The binder covers a stretch of beta strands and neighbouring loops on a bleomycin resistance family protein from Nitrospira. This surface mixes aromatic and aliphatic side chains with several acidic ones, and the 77-residue minibinder meets it with helices 1 and 3.

Target sequence: MAEELVPIFYVRNGIKAIRWYARLGFIIEGEYRFAPGVPQYVCLRRGQLALHLSEDTGDVRPNTLVYFYVDDIDRIAAEFNVTVKDLPWVHEVELTDPDGNRLRVGKRKALRSHE

Starting binder: GEAERRRARFREANRQLREFAKEMKKHRKKNGPAGFEAFFEEIEKQMEEFLRGDDSGSTRAFMAFQLRRLWRRFRRQ

Computed backbone of the complex, before any changes:
Amino acid sequence: MAEELVPIFYVRNGIKAIRWYARLGFIIEGEYRFAPGVPQYVCLRRGQLALHLSEDTGDVRPNTLVYFYVDDIDRIAAEFNVTVKDLPWVHEVELTDPDGNRLRVGKRKALRSHE
Amino acid sequence: GEAERRRARFREANRQLREFAKEMKKHRKKNGPAGFEAFFEEIEKQMEEFLRGDDSGSTRAFMAFQLRRLWRRFRRQ
């Protein structure tokens, strides 16, 4: 089995967070609430990227930062009304979710020396 | 496709977790805290038997996270 990394973000409200992350192209693989009134846990996926969200402060902390690469940077920039930063190696945006988690999202530039 | 298979597998995992939760509630109600650590070791073995070699890291992380939450919840009581 290949090794995998699954980030788990603290969110105050799983339902609101699901809607926010859908704008970034994440779809729900599942959600879990052990009983009414207990913190929700949500499993999201965008292609090969897995992202989990938890309302449970006992095991997760706010203000996490992740970086990931996408192909659709322009759609994302338009959706969130942000400017794409043009760095020598990458087109990049930074997003902050409603709970303070930060996502740096990049689209890798083709290497010029390969032409 | 793969997305549908992943969702279906998550539903299976969710059902298994609910069964674990029922068994933990039953054990706690019957025995209190006595013997809970040995009982929980048996639940962990059942989780490992349930998990397949081709399960995604997402499925595995989900189950591990929830089982840890159940441990904390029922150990405390």
């Amino acid at each position: 089995m290949a090794e995998e990394l699954v980030p788990i973000f603290y969110v105050r409200n799983g339902i609101k967070a699901i809607r926010w992350y859908a704008r970034l192209g994440f779809i729900i693989e599942g959600e879990y609430r052990f009983a009414p009134g207990v913190p929700q846990y949500v499993c999201l996926r965008r292609g090969q990227l897995a992202l989990h969200l938890s309302e449970d402060t006992g095991d997760v902390r706010p203000n996490t930062l992740v970086y990931f690469y996408v192909d659709d940077i322009d759609r994302i920039a338009a959706e969130f009304n942000v400017t794409v930063k043009d760095l020598p190696w990458v087109h990049e945006v930074e997003l902050t979710d409603p709970d303070g988690n930060r996502l740096r999202v990049g689209k890798r530039k083709a290497l010029r020396s390969h032409e | 496709g793969e997305a549908e298979r992943r969702r279906a597998r998550f539903r299976e995992a969710n059902r298994q977790l609910r069964e674990f939760a029922k068994e933990m509630k039953k054990h706690r109600k019957k025995n209190g805290p006595a013997g809970f650590e040995a009982f929980f070791e048996e639940i962990e073995k059942q989780m490992e038997e349930f998990l397949r070699g081709d399960d995604s890291g997402s499925t595995r992380a989900f189950m591990a996270f929830q089982l840890r939450r159940l441990w904390r919840r029922f150990r405390r009581q």

All structures and changes in binding described here are computed predictions, unconfirmed by experiment. Each step makes substitutions in the template, meaning the best binder design so far, and is judged against it.

## Step 1: G57S

G57S, in helix 3, is predicted to weaken binding. The glycine backbone hydrogen-bonds to target E4, whereas the serine variant cannot be placed reliably. The site may need glycine's small size or conformational freedom, and G57 stays.

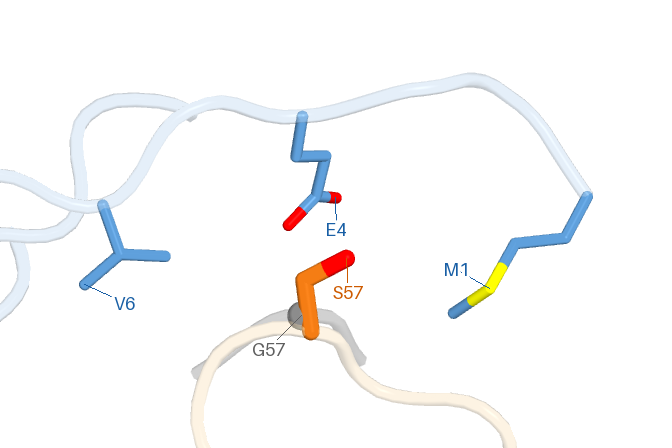
G57S near target M1, E4 and V6, with the old side chain gray, the new one orange and target residues blue. Throughout, dashed lines are the polar contacts of just the one model drawn; the discussion ignores those that don't recur across predictions.

## Step 2: N14Q and F62I

Combining N14Q in helix 1 with F62I in helix 3 gives a poorer predicted binder. Both original residues touch target Y32, and F62 also meets target Y41 and C43. Lost aromatic packing could matter, but the variant's placement is uncertain and neither substitution is isolated.

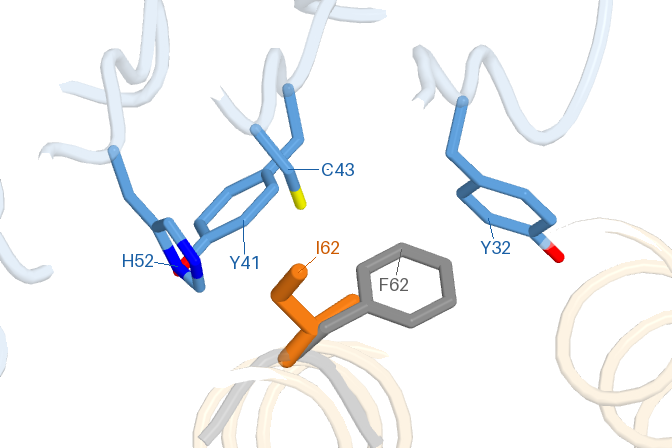
F62I, overlaid on the earlier design's pose, with target Y32, Y41, C43 and H52.

## Step 3: A21Y and A61V

A21Y in helix 1 and A61V in helix 3 are together predicted to be advantageous. The tyrosine keeps alanine's contact with target F34 and adds A35, while the valine keeps target V6 and adds H52. Binder R69 also gains target F34. Either larger side chain may fill spare room, and both enter the template.

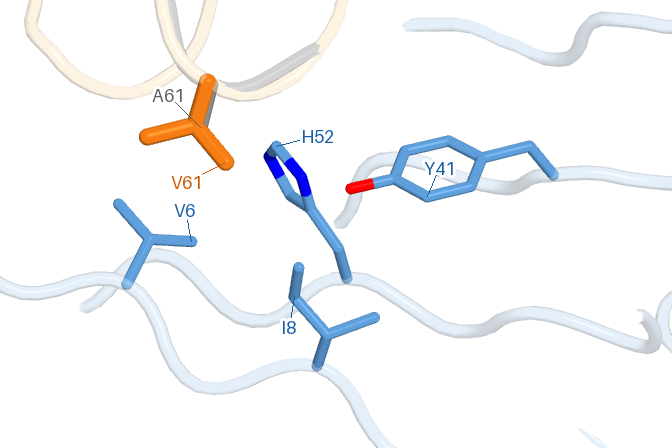
A61V beside target V6, I8, Y41 and H52.

## Step 4: R18D

In helix 1, R18D is predicted to strengthen binding. Arginine rests against target Y32 and hydrogen-bonds to the backbone of target R33. Aspartate instead hydrogen-bonds to Y32 through both backbone and side chain, suggesting that a short acceptor suits this tyrosine. D18 is carried forward.

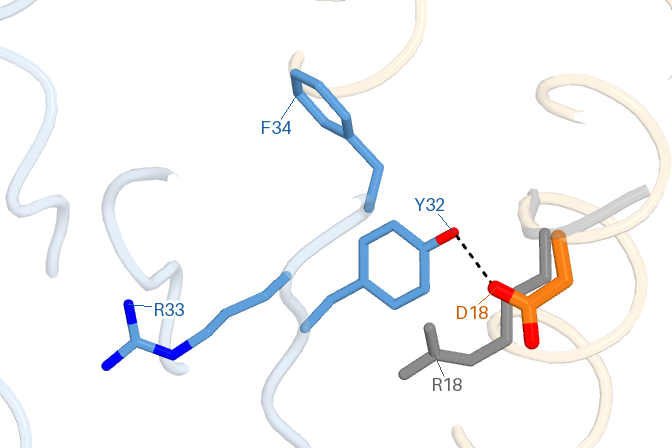
R18D with target Y32, R33 and F34.

## Step 5: V61Y

V61Y is predicted to be severely damaging. Valine fits against target V6 and H52, which tyrosine only grazes. Nearby, binder S58 loses its hydrogen bond to target H52, changes how it bonds to E4 and picks up R45. The ring is probably too bulky, and the template keeps valine.

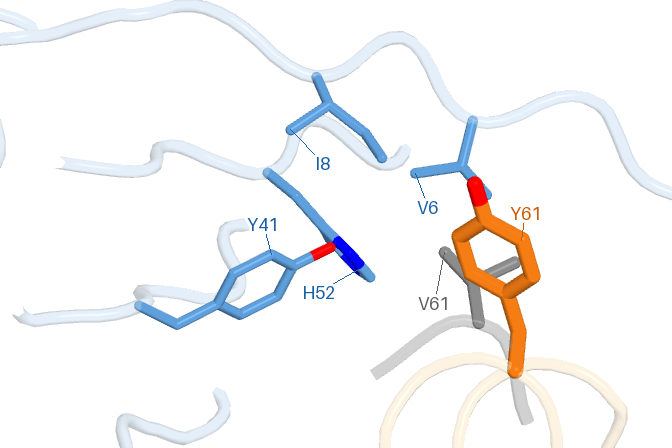
V61Y among target V6, I8, Y41 and H52.

## Step 6: D18H

D18H is predicted to destabilize the complex. Aspartate's hydrogen bonds to target Y32 give way to a marginal contact, and binder R72 loses its salt bridge to target D56. Histidine can form hydrogen bonds too, but its geometry seems unsuitable here.

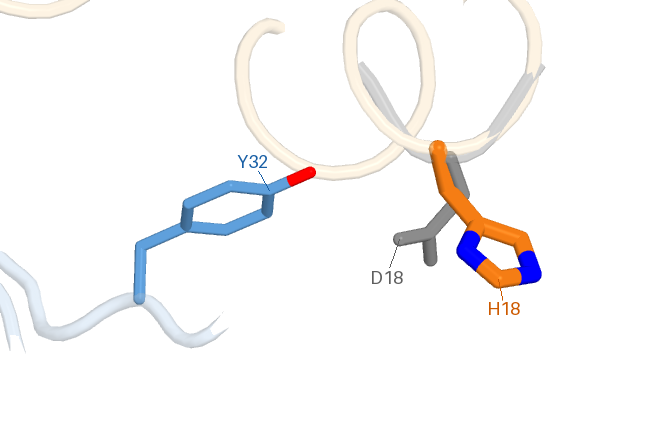
D18H next to target Y32.

## Step 7: Q66F

Q66F, in helix 3, makes a much poorer predicted binder. Glutamine lies against target Y32 and Y41; phenylalanine keeps Y32 but trades Y41 for F34. The salt bridge from binder R72 to target D56 also disappears. A rigid ring may fit badly among these aromatics.

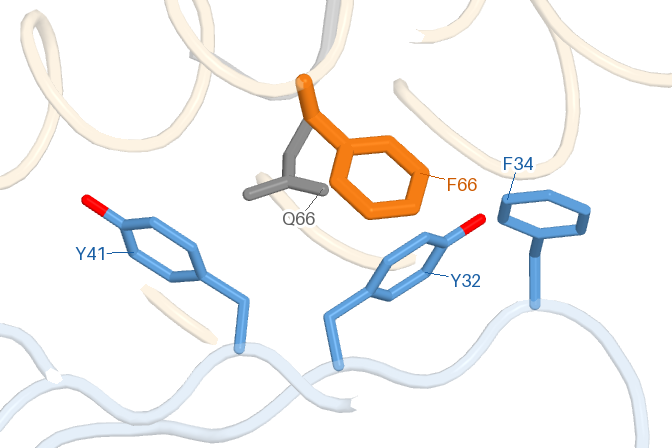
Q66F with target Y32, F34 and Y41.

## Step 8: F65V

F65V, also in helix 3, is predicted to be helpful. Phenylalanine reaches target I8, Y41, D59 and V60, while valine retains only Y41, and binder R60 gains contact with target M1. The contacts alone do not explain the improvement, though a smaller residue might let the helix settle better. V65 joins the template.

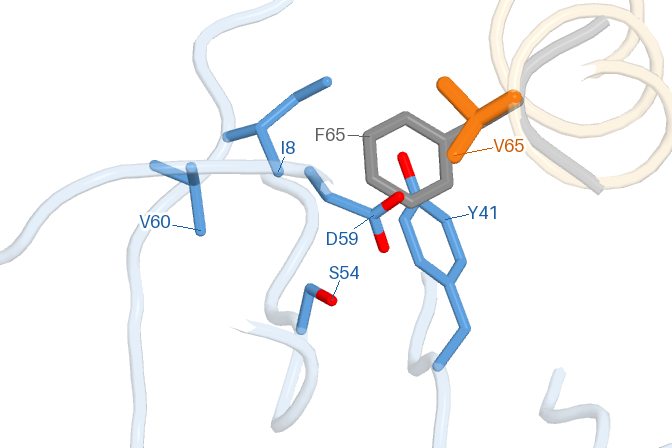
F65V near target I8, Y41, D59 and V60.

## Step 9: Q66M

Q66M is predicted to stabilize the complex. Methionine exchanges glutamine's contact with target Y32 for F34 and, unlike phenylalanine, holds on to Y41. Binder L17, V65 and R69 gain contacts with target F34, D59 and P39, respectively. A flexible hydrophobic chain can plausibly adapt to the surrounding rings. The template now carries M66.

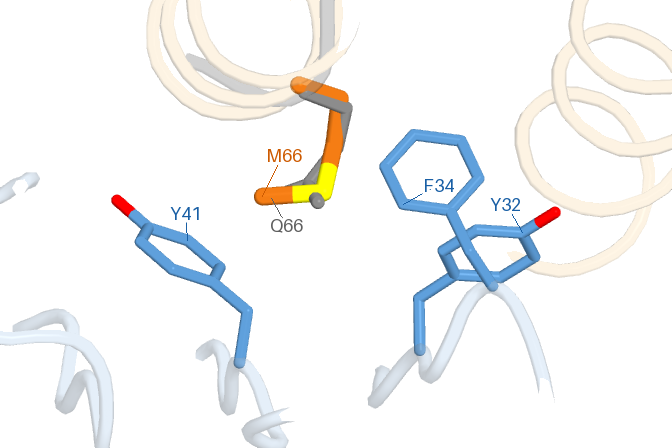
Q66M among target Y32, F34 and Y41.

## Step 10: V65Y

V65Y is predicted to weaken binding greatly. Tyrosine retains valine's contacts with target Y41 and D59, adds I8, S54 and V60, and hydrogen-bonds to S54 and D59. Binder R68 gains a salt bridge to target D59, but binder R68 and R69 lose hydrogen bonds to target G58 and S54, respectively. A large ring here may crowd its neighbours, so extra contacts need not mean a better fit.

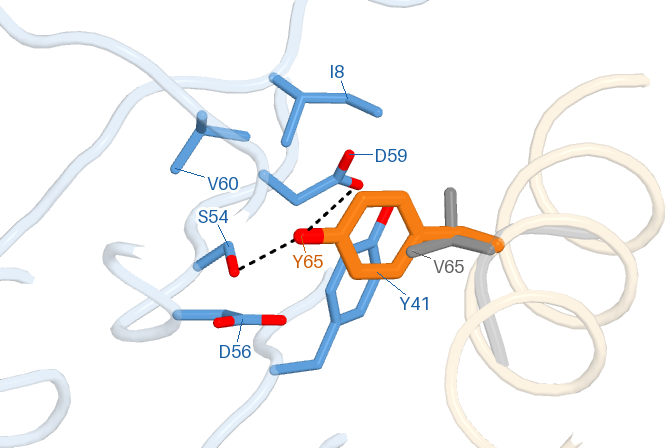
V65Y with target I8, Y41, S54, D59 and V60.

## Step 11: D55H and R69N

The loop substitution D55H, paired with R69N in helix 3, is predicted to be harmful. Position 55 gives up only a faint contact with target E4. R69 forms salt bridges with target D56 and D59 and hydrogen bonds with S54 and the P39 backbone, all lost with the short, neutral asparagine. That is the likelier cause, although the pair cannot be separated.

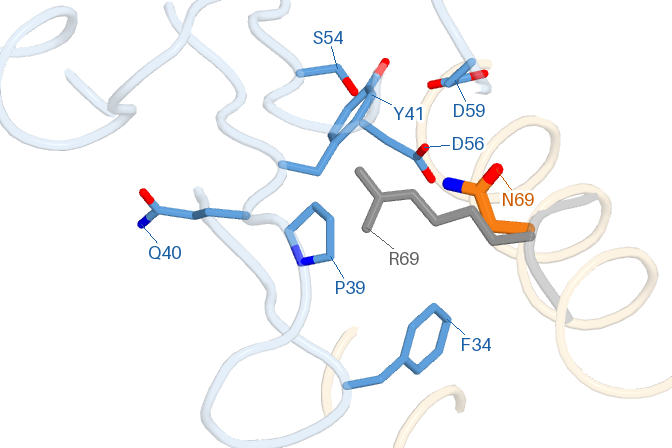
R69N near target F34, P39, S54, D56 and D59.

## Step 12: F62N and R69V

With F62N and R69V, the design is a far poorer predicted binder. No dependable arrangement of the complex emerges. The pair removes both the ring that meets target Y32, Y41 and C43 and a charge facing target D56 and D59, and either loss could be responsible.

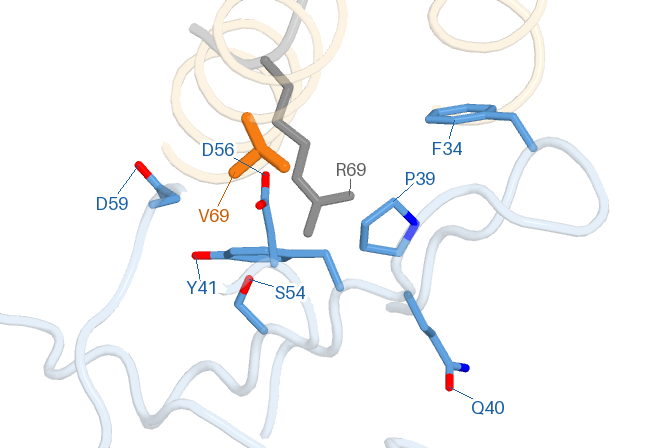
R69V beside target F34, P39, S54, D56 and D59.

## Step 13: F10E and R72K

F10E in helix 1 and R72K in helix 3 are jointly predicted to be very damaging. In the template, F10 covers target E29, G30 and C43, and R72 pairs with target D56 and D59. The variant's position is unresolved. Lysine preserves the charge, so repulsion between the new glutamate and target E29 is a plausible but unproven explanation.

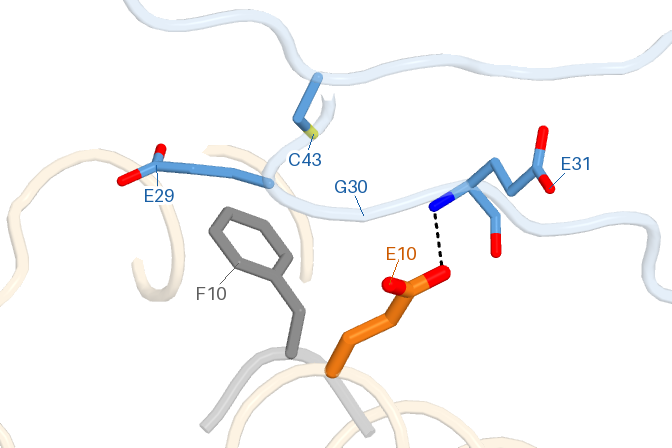
F10E with target E29, G30, E31 and C43.

## Step 14: V61Y and F62Y

Together, V61Y and F62Y are predicted to destabilize the complex severely. Y62 keeps phenylalanine's partners, but Y61 leaves target V6 and H52 for I8, and binder G57 loses its hydrogen bond to target E4. Given step 5, V61Y could account for the result, leaving the effect of F62Y unknown.

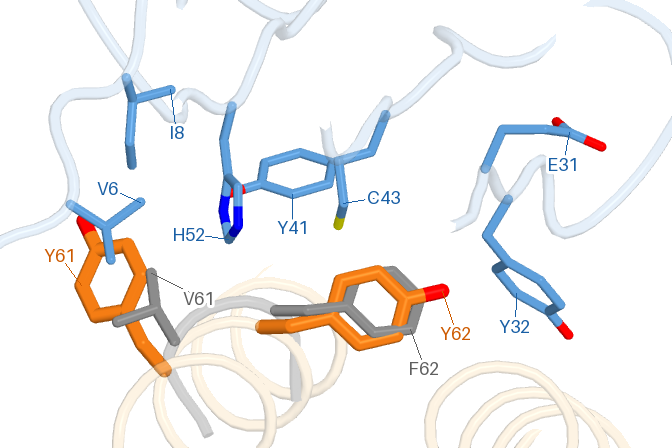
V61Y and F62Y among target V6, I8, Y32, Y41, C43 and H52.

## Step 15: S58M

S58M, in helix 3, is predicted to weaken binding. Methionine touches target E4, V6, R45 and A50, and its backbone bonds to E4, but serine's hydrogen bond to target H52 is gone. So is the bond from binder R68 to target G58. The added packing apparently fails to repay these losses.

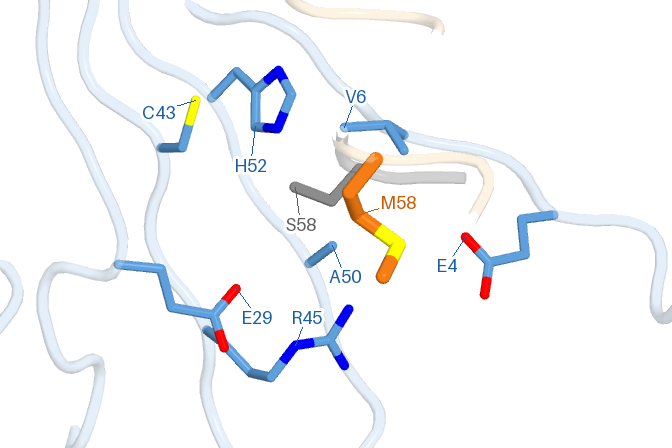
S58M near target E4, V6, R45, A50 and H52.

## Step 16: D18E

D18E is predicted to be harmful. Glutamate still touches target Y32 but lacks aspartate's hydrogen bonds, and binder L17 loses target F34. Since the charge is unchanged, side-chain length seems to be what matters, and D18 stays.

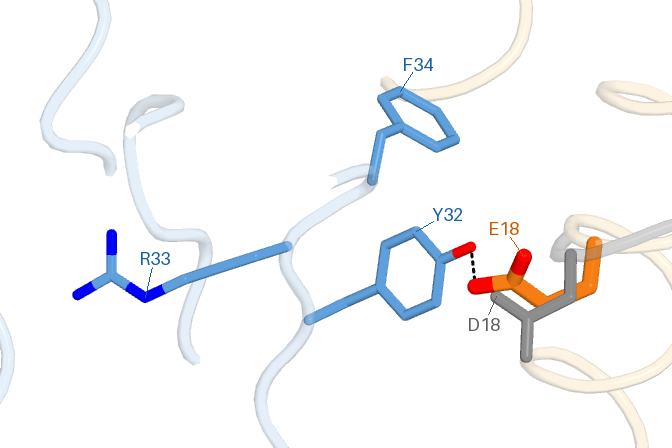
D18E beside target Y32, R33 and F34.

## Step 17: R60Y

R60Y, in helix 3, is predicted to be tolerated, with little change in binding. Arginine touches target M1, whereas tyrosine finds no lasting partner, suggesting that this contact contributes little. The template keeps R60.

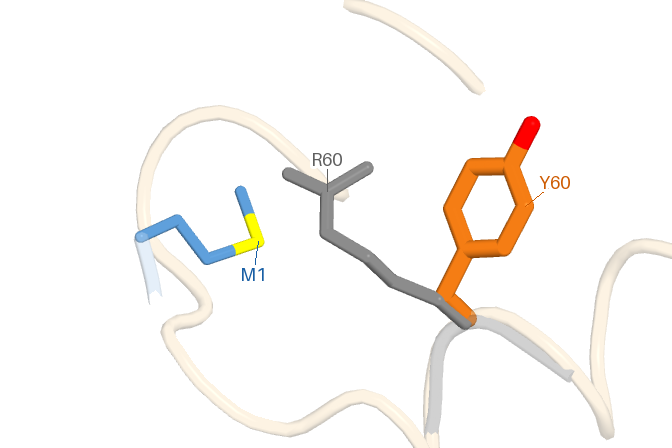
R60Y with target M1.

## The resulting design

The best design overall is the template from step 9, which carries R18D, A21Y, A61V, F65V and Q66M. It is a far better predicted binder than the start, and its interface is modelled with confidence.

Final binder: GEAERRRARFREANRQLDEFYKEMKKHRKKNGPAGFEAFFEEIEKQMEEFLRGDDSGSTRVFMAVMLRRLWRRFRRQ

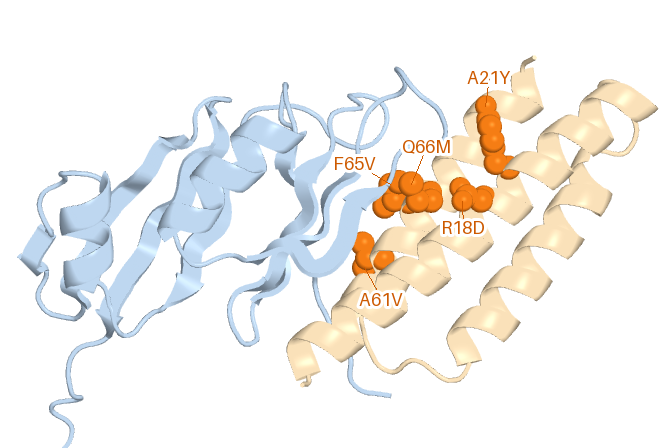
The final complex, with the target pale blue, the binder pale orange and side chains that differ from the start as orange spheres.

## What this target wants

The predictions favor well-sized hydrophobic side chains on binder helix 3: flexible methionine at 66 against target F34 and Y41, and compact valines at 61 and 65. Binder F10 and F62 cover the strands around target C43, and Y21 meets target F34, though the evidence for each comes only from paired substitutions.

Among polar contacts, they favor aspartate at binder position 18 for target Y32, glycine at 57 for target E4 and serine at 58 for target H52. Arginines at 69 and 72 complement target D56 and D59 and appear worth keeping, again on paired evidence. Binder position 60 seems more permissive.

The predictions argue against tyrosine at 61, aromatic rings at 65 and 66, longer side chains at 18 and 58, and probably an acid facing target E29. On this surface, fit appears to matter more than added bulk.